# Mutational analysis of a minibinder against RNA polymerase subunit sigma

The target is bacterial RNA polymerase subunit sigma.

Target sequence: MVALRRVDKKKFKELTYPHLEFLYNVALKYSGKRYDAEDLVQETMFTAYSKFQQLRDDKSCRAWLFTILRNHFLKERKQLLRRPYLDDGTSYLDYVKDEKSSGFVDRLVERDANKKLHQVLAKISEKFQSPLILYYMEEMTYQEIAEYLDIPIGTVMSRLARGKSYLKKGLLQSSSRKMSKGKIVQMIGLKM

Starting binder sequence: MSEEARERLRELRRKERSISRRMDTAPPEQLLDELTDAGIAFLQLKAEHGDIDTSVFIKLKKYFREAFIGFLEEQIRKERGQ

This is the structural model for those sequences.
């Protein structure tokens, strides 16, 4: 058994760094803001480093990192419901948002239509949000999603179906002009 | 706060200043490695001693964000052959 104070830094880097882009893309879909997504990845990496001895199988590193990221997202979401306010009533999130971006990374940031998608996605319970992100935006198979979320594949399928319904409903309600169901499906890239 | 904790915090502050001076010149991957190590060392110190100055951690988190984006930009450029 490896002692908690001995972390093989080279092995940690070799196993985790290849997954940083995946983590960032997922974090961006959860958060919708680059600043928050970057913080989420940072918290994930610190926790992963401190808990590296808990990784049982090198091949499961990506799933393990996703689990840590999701747990941090859920913790942050709970804290955001208690949002701190500045003395003038300004939301803390408005104060810390990042208005600048780098050229290459901006190509990972989606268009205005995807901002609306995130706004609707953020209102959906996480148990539907995570399968939607993994299936439609990260193009994972049902089997991979079941492994990542530690749920039966039938539960993945039912949550995707229900999540898709909530997402379509939310997109129709948030539009000032009603869009056809075909346009909504094209805009969010649903696979069925 | 113990003398050990004060010395560890001074060490972290020295590392933070070294990283700060190299943000524009060092490879992003190297900076990311150093910032991860420093961040963990701070979190261990805070877990052991509780009530310590967090200003160095705030700076380390800011630098991590910048190095992380730089690392991703290099990975994307390598994938596109640029």
């Amino acid at each position: 058994m490896v002692a908690l104070r001995r972390v093989d830094k080279k092995k940690f880097k070799e196993l985790t760094y290849p997954h940083l882009e995946f983590l960032y893309n997922v974090a961006l879909k959860y958060s919708g803001k680059r600043y928050d997504a970057e913080d989420l990845v940072q918290e994930t990496m610190f926790t992963a480093y401190s808990k590296f001895q808990q990784l049982r199988d090198d091949k499961s590193c990506r799933a393990w990192l996703f689990t840590i990221l999701r747990n941090h997202f859920l913790k942050e979401r709970k804290q955001l419901l208690r949002r701190p306010y500045l003395d003038d009533g300004t939301s803390y999130l408005d104060y810390v948002k990042d208005e600048k971006s780098s050229g290459f990374v901006d190509r990972l940031v989606e268009r205005d239509a995807n901002k609306k998608l995130h706004q609707v996605l953020a209102k959906i319970s996480e148990k539907f949000q995570s399968p939607l992100i993994l299936y439609y935006m990260e193009e994972m198979t049902y089997q991979e999603i079941a492994e990542y979320l530690d749920i039966p594949i039938g539960t993945v399928m039912s949550r995707l179906a229900r999540g898709k319904s909530y997402l379509k409903k939310g997109l129709l309600q948030s539009s000032s002009r009603k869009m056809s169901k075909g346009k909504i499906v094209q805009m969010i890239g649903l696979k069925m | 706060m113990s003398e050990e904790a004060r010395e560890r915090l001074r060490e972290l502050r020295r590392k933070e200043r070294s990283i700060s001076r190299r943000m524009d010149t060092a490879p992003p991957e190297q900076l990311l490695d150093e910032l991860t190590d420093a961040g963990i060392a701070f979190l261990q110190l805070k877990a052991e001693h509780g009530d310590i100055d967090t200003s160095v951690f705030i700076k380390l988190k800011k630098y991590f964000r910048e190095a992380f984006i730089g690392f991703l930009e290099e990975q994307i450029r390598k994938e596109r052959g640029q």

All structures and binding outcomes are computed rather than measured.

## Trial 1. R65->I

R65->I on the binder lowers predicted binding relative to the running best, here the starting design. From binder helix 3, R65 forms salt bridges with target E38 and D39 and a hydrogen bond with target Y35. Isoleucine can make none of these polar interactions, which probably explains the loss, although the mutant cannot be placed reliably on the target. R65 is retained.

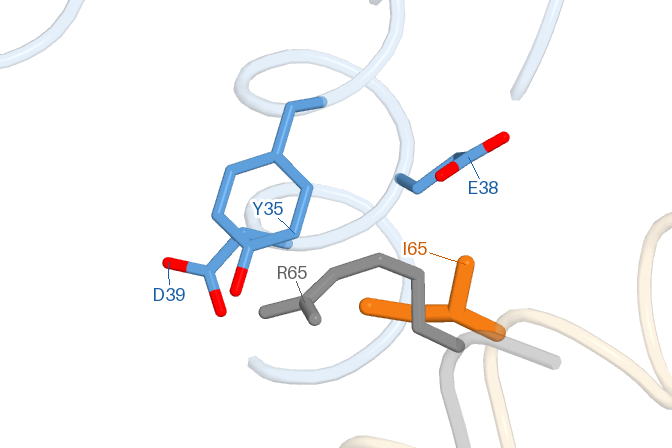
R65->I near target Y35, E38 and D39, with the old side chain in gray, the new one in orange and target residues in blue. The close-ups each come from a single predicted structure, whose polar contacts are dashed; the text goes by what most predictions agree on, which may be fewer bonds.

## Trial 2. I69->N

According to the structural model, I69->N leaves binding essentially unaffected. In helix 3, I69 rests against target E38 and V105, whereas asparagine hydrogen-bonds to E38. Binder I76 also loses contact with target L108. The new polar interaction may roughly offset the lost packing, and the mutation is not carried forward.

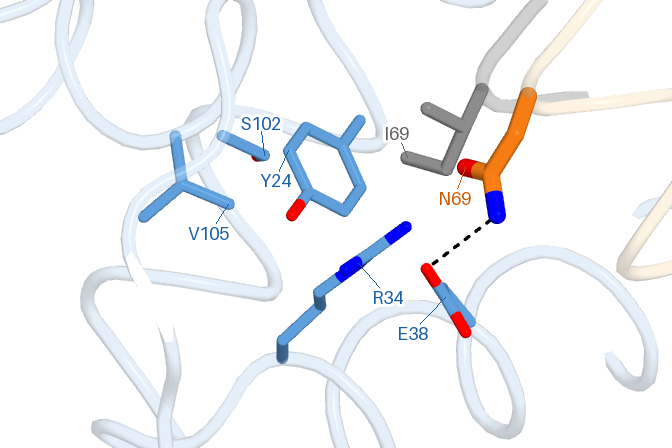
I69->N with target Y24, R34, E38, S102 and V105.

## Trial 3. K61->L

Introducing K61->L into the binder sharply lowers its predicted affinity. K61, in helix 3, lies against target Q42 and shares a backbone hydrogen bond with it. A shorter, branched, nonpolar side chain may suit this polar neighbor poorly, but the mutant's modelled position is too uncertain to confirm that. K61 stays.

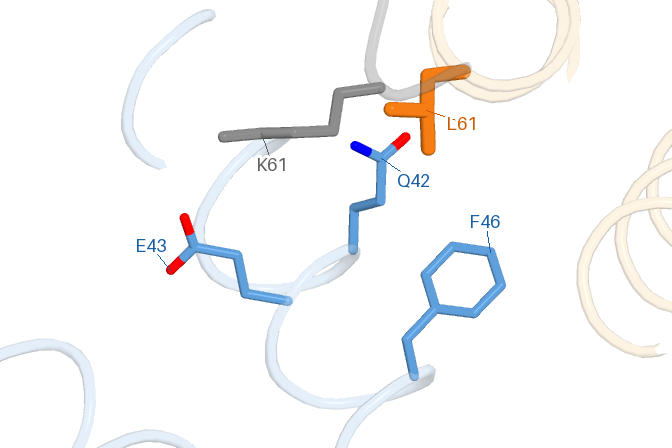
K61->L with target Q42, E43 and F46.

## Trial 4. R65->K

Against the target, the R65->K form is predicted to perform worse than the running best. Lysine preserves the positive charge facing target E38 and D39, yet no dependable binding arrangement emerges. Since isoleucine also falls short, the site appears to favor arginine's flat guanidinium group, which can spread its hydrogen bonds across the acidic pair and target Y35. The mutation is dropped.

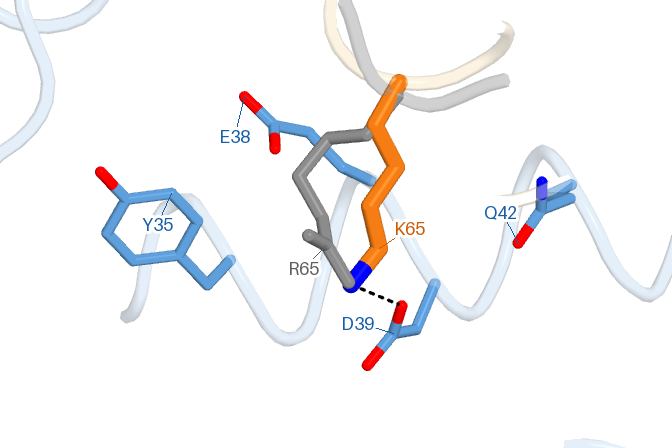
R65->K with target Y35, E38, D39 and Q42.

## Trial 5. F64->I

With F64->I, the binder is expected to hold the target much more loosely. The F64 ring extends from helix 3 to meet target Q42 and F46. The mutant's contacts are unresolved, but the result suggests that hydrophobicity alone cannot replace the reach and broad face of an aromatic ring. F64 is kept.

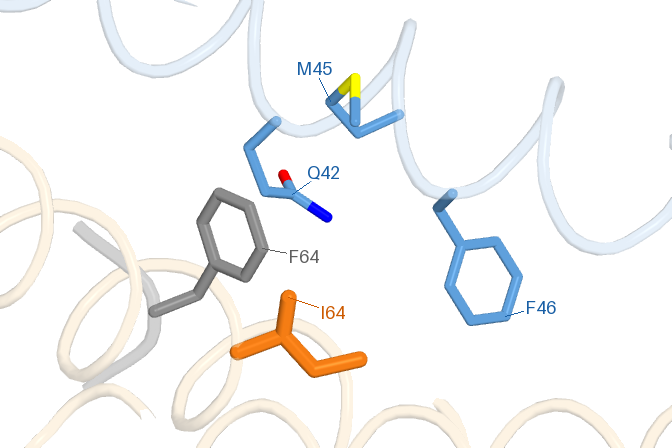
F64->I with target Q42, M45 and F46.

## Trial 6. L32->E and E79->M

L32->E and E79->M on the binder bring predicted binding far below the running best. L32 in helix 2 packs against target Y17, while E79 in helix 3 sits near the similarly charged target E21. Methionine should relieve that repulsion, so placing a carboxylate against the Y17 ring seems the likelier cause. The paired mutations yield no trustworthy complex and their effects cannot be separated. Neither is adopted.

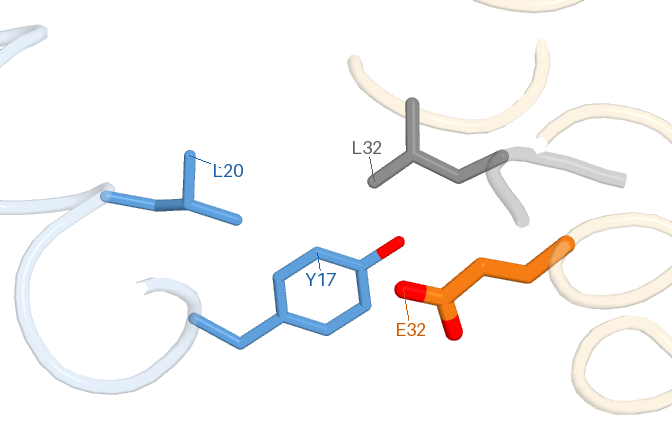
L32->E with target Y17 and L20.

## Trial 7. R65->W and F68->E

In the structural model, R65->W with F68->E greatly decreases binding. F68, in helix 3, occupies a hydrophobic patch formed by target L20, Y24 and V41. Glutamate would be costly to bury there, and tryptophan at binder position 65 cannot form salt bridges with target E38 and D39. Either change could be responsible, and the mutant's placement is uncertain. Both are discarded.

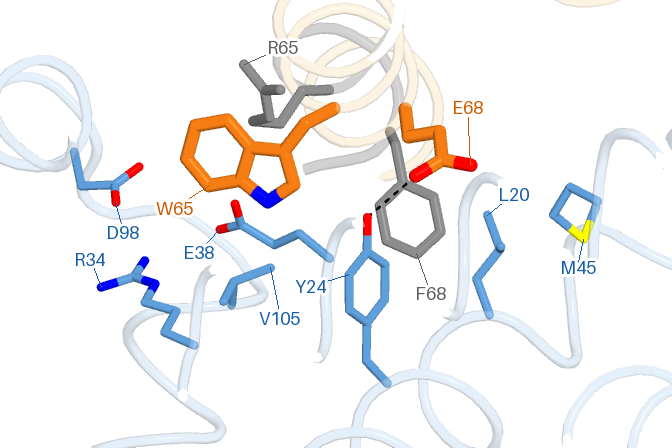
R65->W and F68->E with target residues including L20, Y24, E38 and M45.

## Trial 8. F64->L and L72->H

Introducing F64->L and L72->H greatly lowers the binder's computed affinity. L72, also in helix 3, contacts target L20, E21 and Y24, where the more polar histidine may fit poorly. Leucine at position 64, like isoleucine before it, removes the ring that meets target F46. With no reliable structure, the loss cannot be assigned to either mutation, and the running best stands.

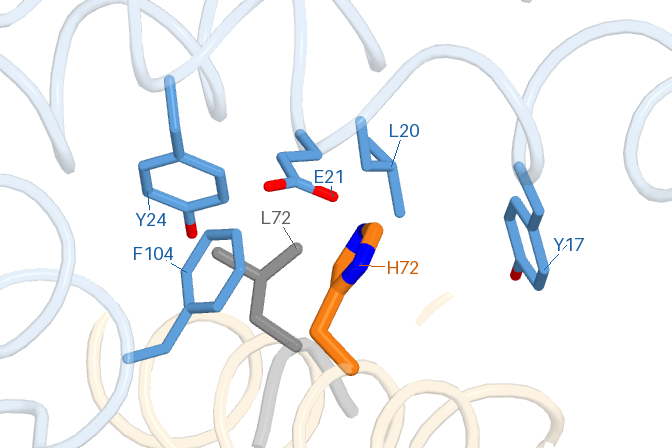
L72->H with target Y17, L20, E21, Y24 and F104.

## Trial 9. L43->Q and L60->F

The form carrying L43->Q and L60->F is predicted to perform on a par with the running best. L43 in helix 2 packs against target F46, which glutamine only grazes. Position 60 in helix 3 has marginal contact with target Q42 as either residue.

Elsewhere, binder K61 loses its backbone hydrogen bond to target Q42, binder R65 its salt bridge to target D39, and binder I76 its contact with target L108. These losses do not explain the level outcome, though they suggest that some starting contacts are dispensable. Neither mutation is kept.

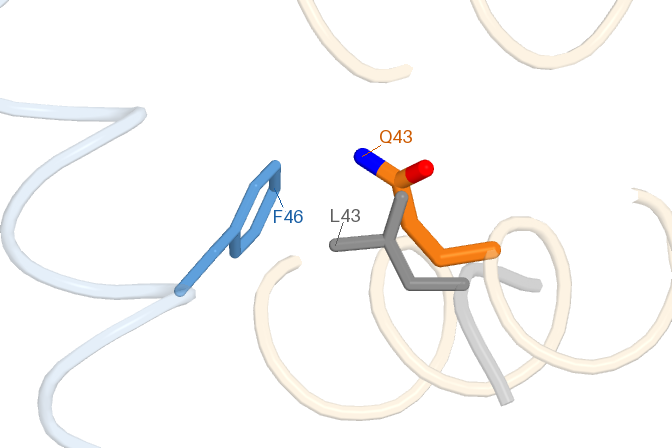
L43->Q with target F46.

## Trial 10. L32->P

With L32->P, the binder is predicted to bind far more loosely. Proline removes the leucine side chain that meets target Y17 and, lacking a backbone amide hydrogen, may also distort helix 2. The model settles on no credible complex that could distinguish these effects. L32 remains.

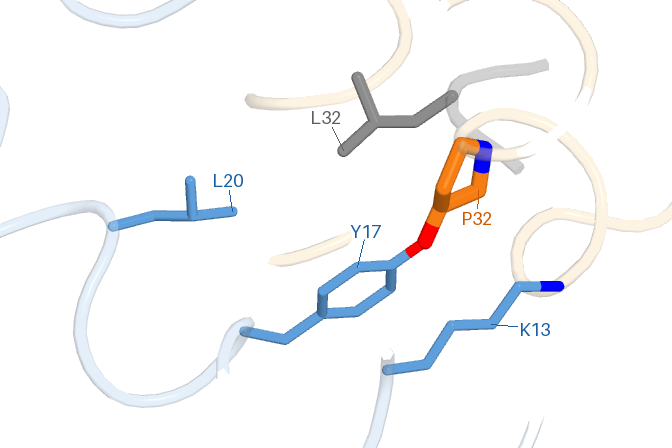
L32->P with target K13, Y17 and L20.

## Trial 11. L32->T

L32->T on the binder sends predicted binding steeply down from the running best. Threonine is shorter and more polar than leucine and less favorable in a helix, and its contacts cannot be established here. Together with the proline and glutamate variants, this suggests that position 32 needs a helix-compatible hydrophobic side chain long enough to reach target Y17. The mutation is rejected.

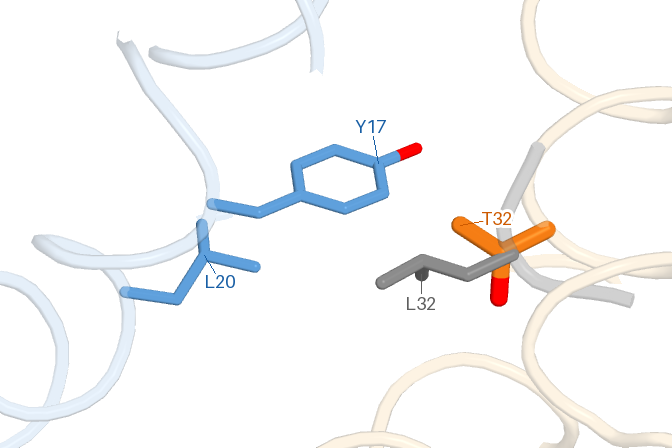
L32->T with target Y17 and L20.

## Trial 12. K61->G and F68->I

According to the model, K61->G with F68->I strongly decreases binding. Glycine removes the side chain lying against target Q42 and may loosen helix 3, while isoleucine probably covers target L20, Y24 and V41 less fully than phenylalanine. The bound arrangement is unclear, as is each mutation's share of the loss. The starting design remains the running best.

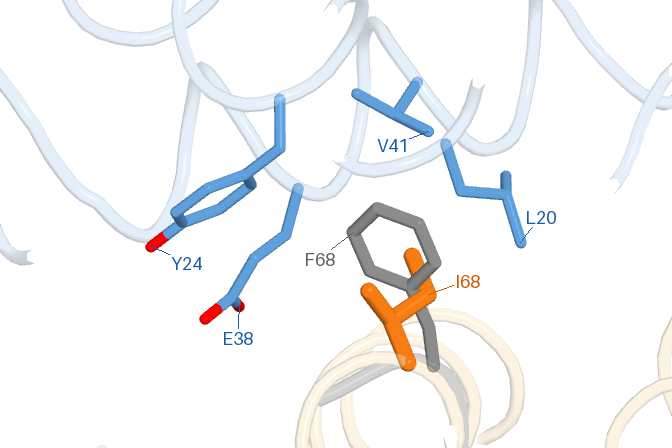
F68->I with target L20, Y24, E38 and V41.

## Trial 13. A47->E and E79->R

Introducing A47->E and E79->R into the binder raises its predicted affinity. At position 79, a negative charge near target E21 gives way to a salt bridge with it, and binder I76 also gains contact with E21. In helix 2, A47 has no consistent target contact, and glutamate only brushes target V2. The charge reversal is the more plausible source of the gain, although no variant isolates it. Both mutations enter the running best.

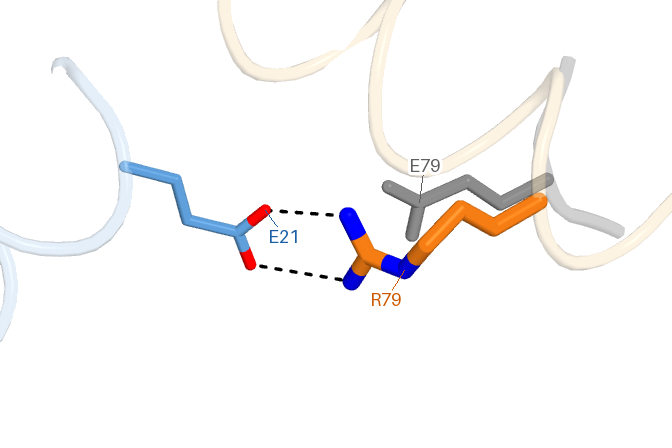
E79->R with target E21.

## Trial 14. D37->E

Against the target, the D37->E form is predicted to outperform the running best. Both residues at this helix 2 position pack against target K9 and form a salt bridge with it, while binder I76 loses its contact with target E21 in the mutant. The contacts thus offer no clear explanation, though the longer glutamate may reach K9 with better geometry. D37->E is carried forward.

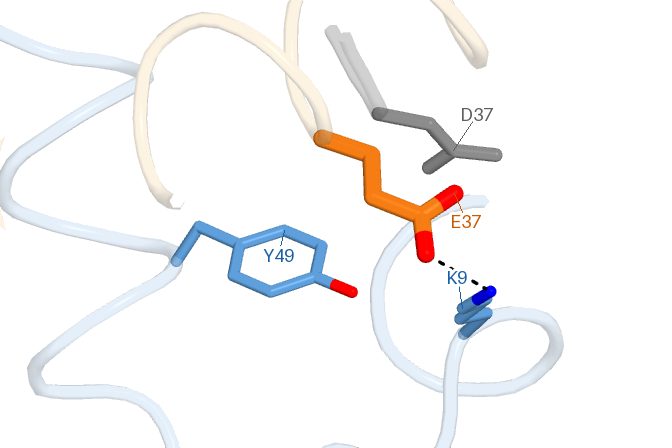
D37->E with target K9 and Y49.

## Trial 15. K62->A

With K62->A, the binder is expected to bind much like the running best. Neither lysine nor alanine makes a lasting target contact from this helix 3 position. Alanine also suits a helix, so the mutation probably disturbs little. K62 is retained.

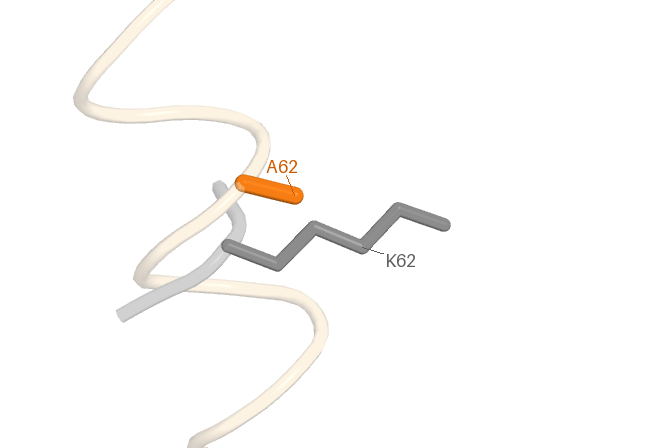
K62->A, with no target residue close enough to be drawn.

## Trial 16. I40->A

I40->A on the binder lifts predicted binding above the running best. I40 in helix 2 lies against target F46 and Y49, whereas alanine meets target Y49 and S50, and the binder shifts position. Binder T36 gains contacts with target F12 and M45, and binder F64 with target V41, while binder K61 loses its backbone hydrogen bond to target Q42. The smaller side chain seems to let neighboring residues settle more closely onto the hydrophobic surface. I40->A joins the running best.

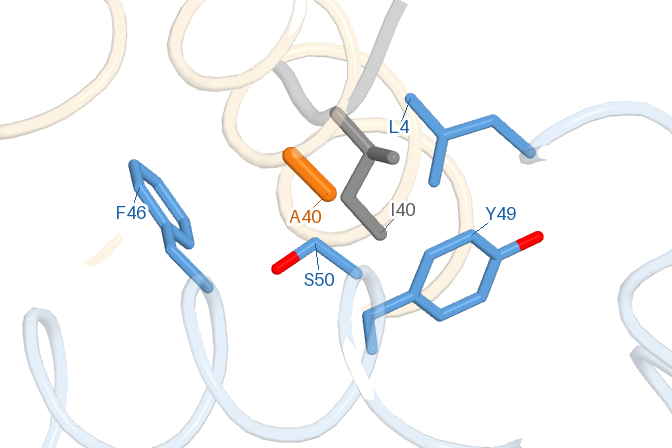
I40->A with target L4, F46, Y49 and S50.

## Trial 17. R80->F

The structural model indicates that R80->F leaves binding about the same. Near the end of helix 3, R80 only skims target F104 in the running best, and phenylalanine makes no persistent contact. The position appears too peripheral for an added ring to help, and the mutation is not adopted.

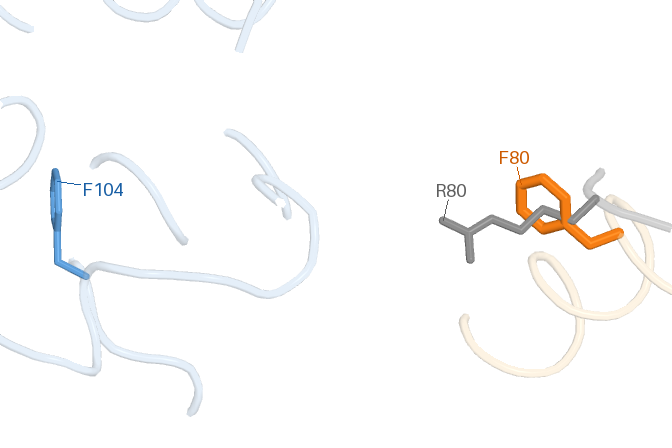
R80->F with target F104.

## Final design and target preferences

The overall best design carries D37->E, I40->A, A47->E and E79->R. It is predicted to bind far better than the starting design, and its interface is modelled with confidence.

Final binder sequence: MSEEARERLRELRRKERSISRRMDTAPPEQLLDELTEAGAAFLQLKEEHGDIDTSVFIKLKKYFREAFIGFLEEQIRKRRGQ

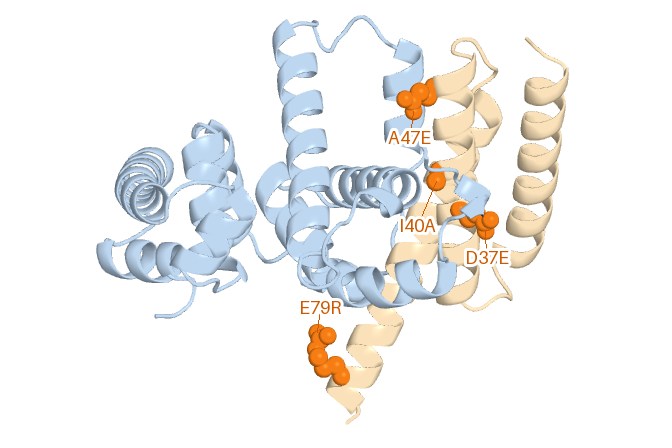
The final complex, with the target in pale blue, the binder in pale orange and side chains that differ from the start as orange spheres.

The predictions favor a hydrophobic face across binder helices 2 and 3. Phenylalanine is preferred at position 64, against target V41, Q42, M45 and F46, and leucine at position 32, against target Y17. Binder F68 and L72 cover the patch around target L20 and Y24, although the evidence for their importance comes from paired mutations. Binder F71, which is untested, adjoins them. At position 40, facing target Y49 and S50, the small alanine is favored over isoleucine.

Around this core, the predictions favor complementary charges with suitable reach and shape. Acidic binder E29 and D33 face target K13, and glutamate at position 37 suits target K9 better than aspartate does. Arginine is preferred at position 65, beside target Y35, E38 and D39, and probably at position 79, opposite target E21. Lysine is favored at position 61, against target Q42. Binder positions 43, 60, 62, 69 and 80 tolerate the mutations tried, without predicted gain.

The predictions argue against polar or helix-breaking residues in the hydrophobic core, aliphatic replacements for its aromatic rings, and excess bulk at position 40. Even a mutation that preserves charge, such as R65->K, can weaken predicted binding.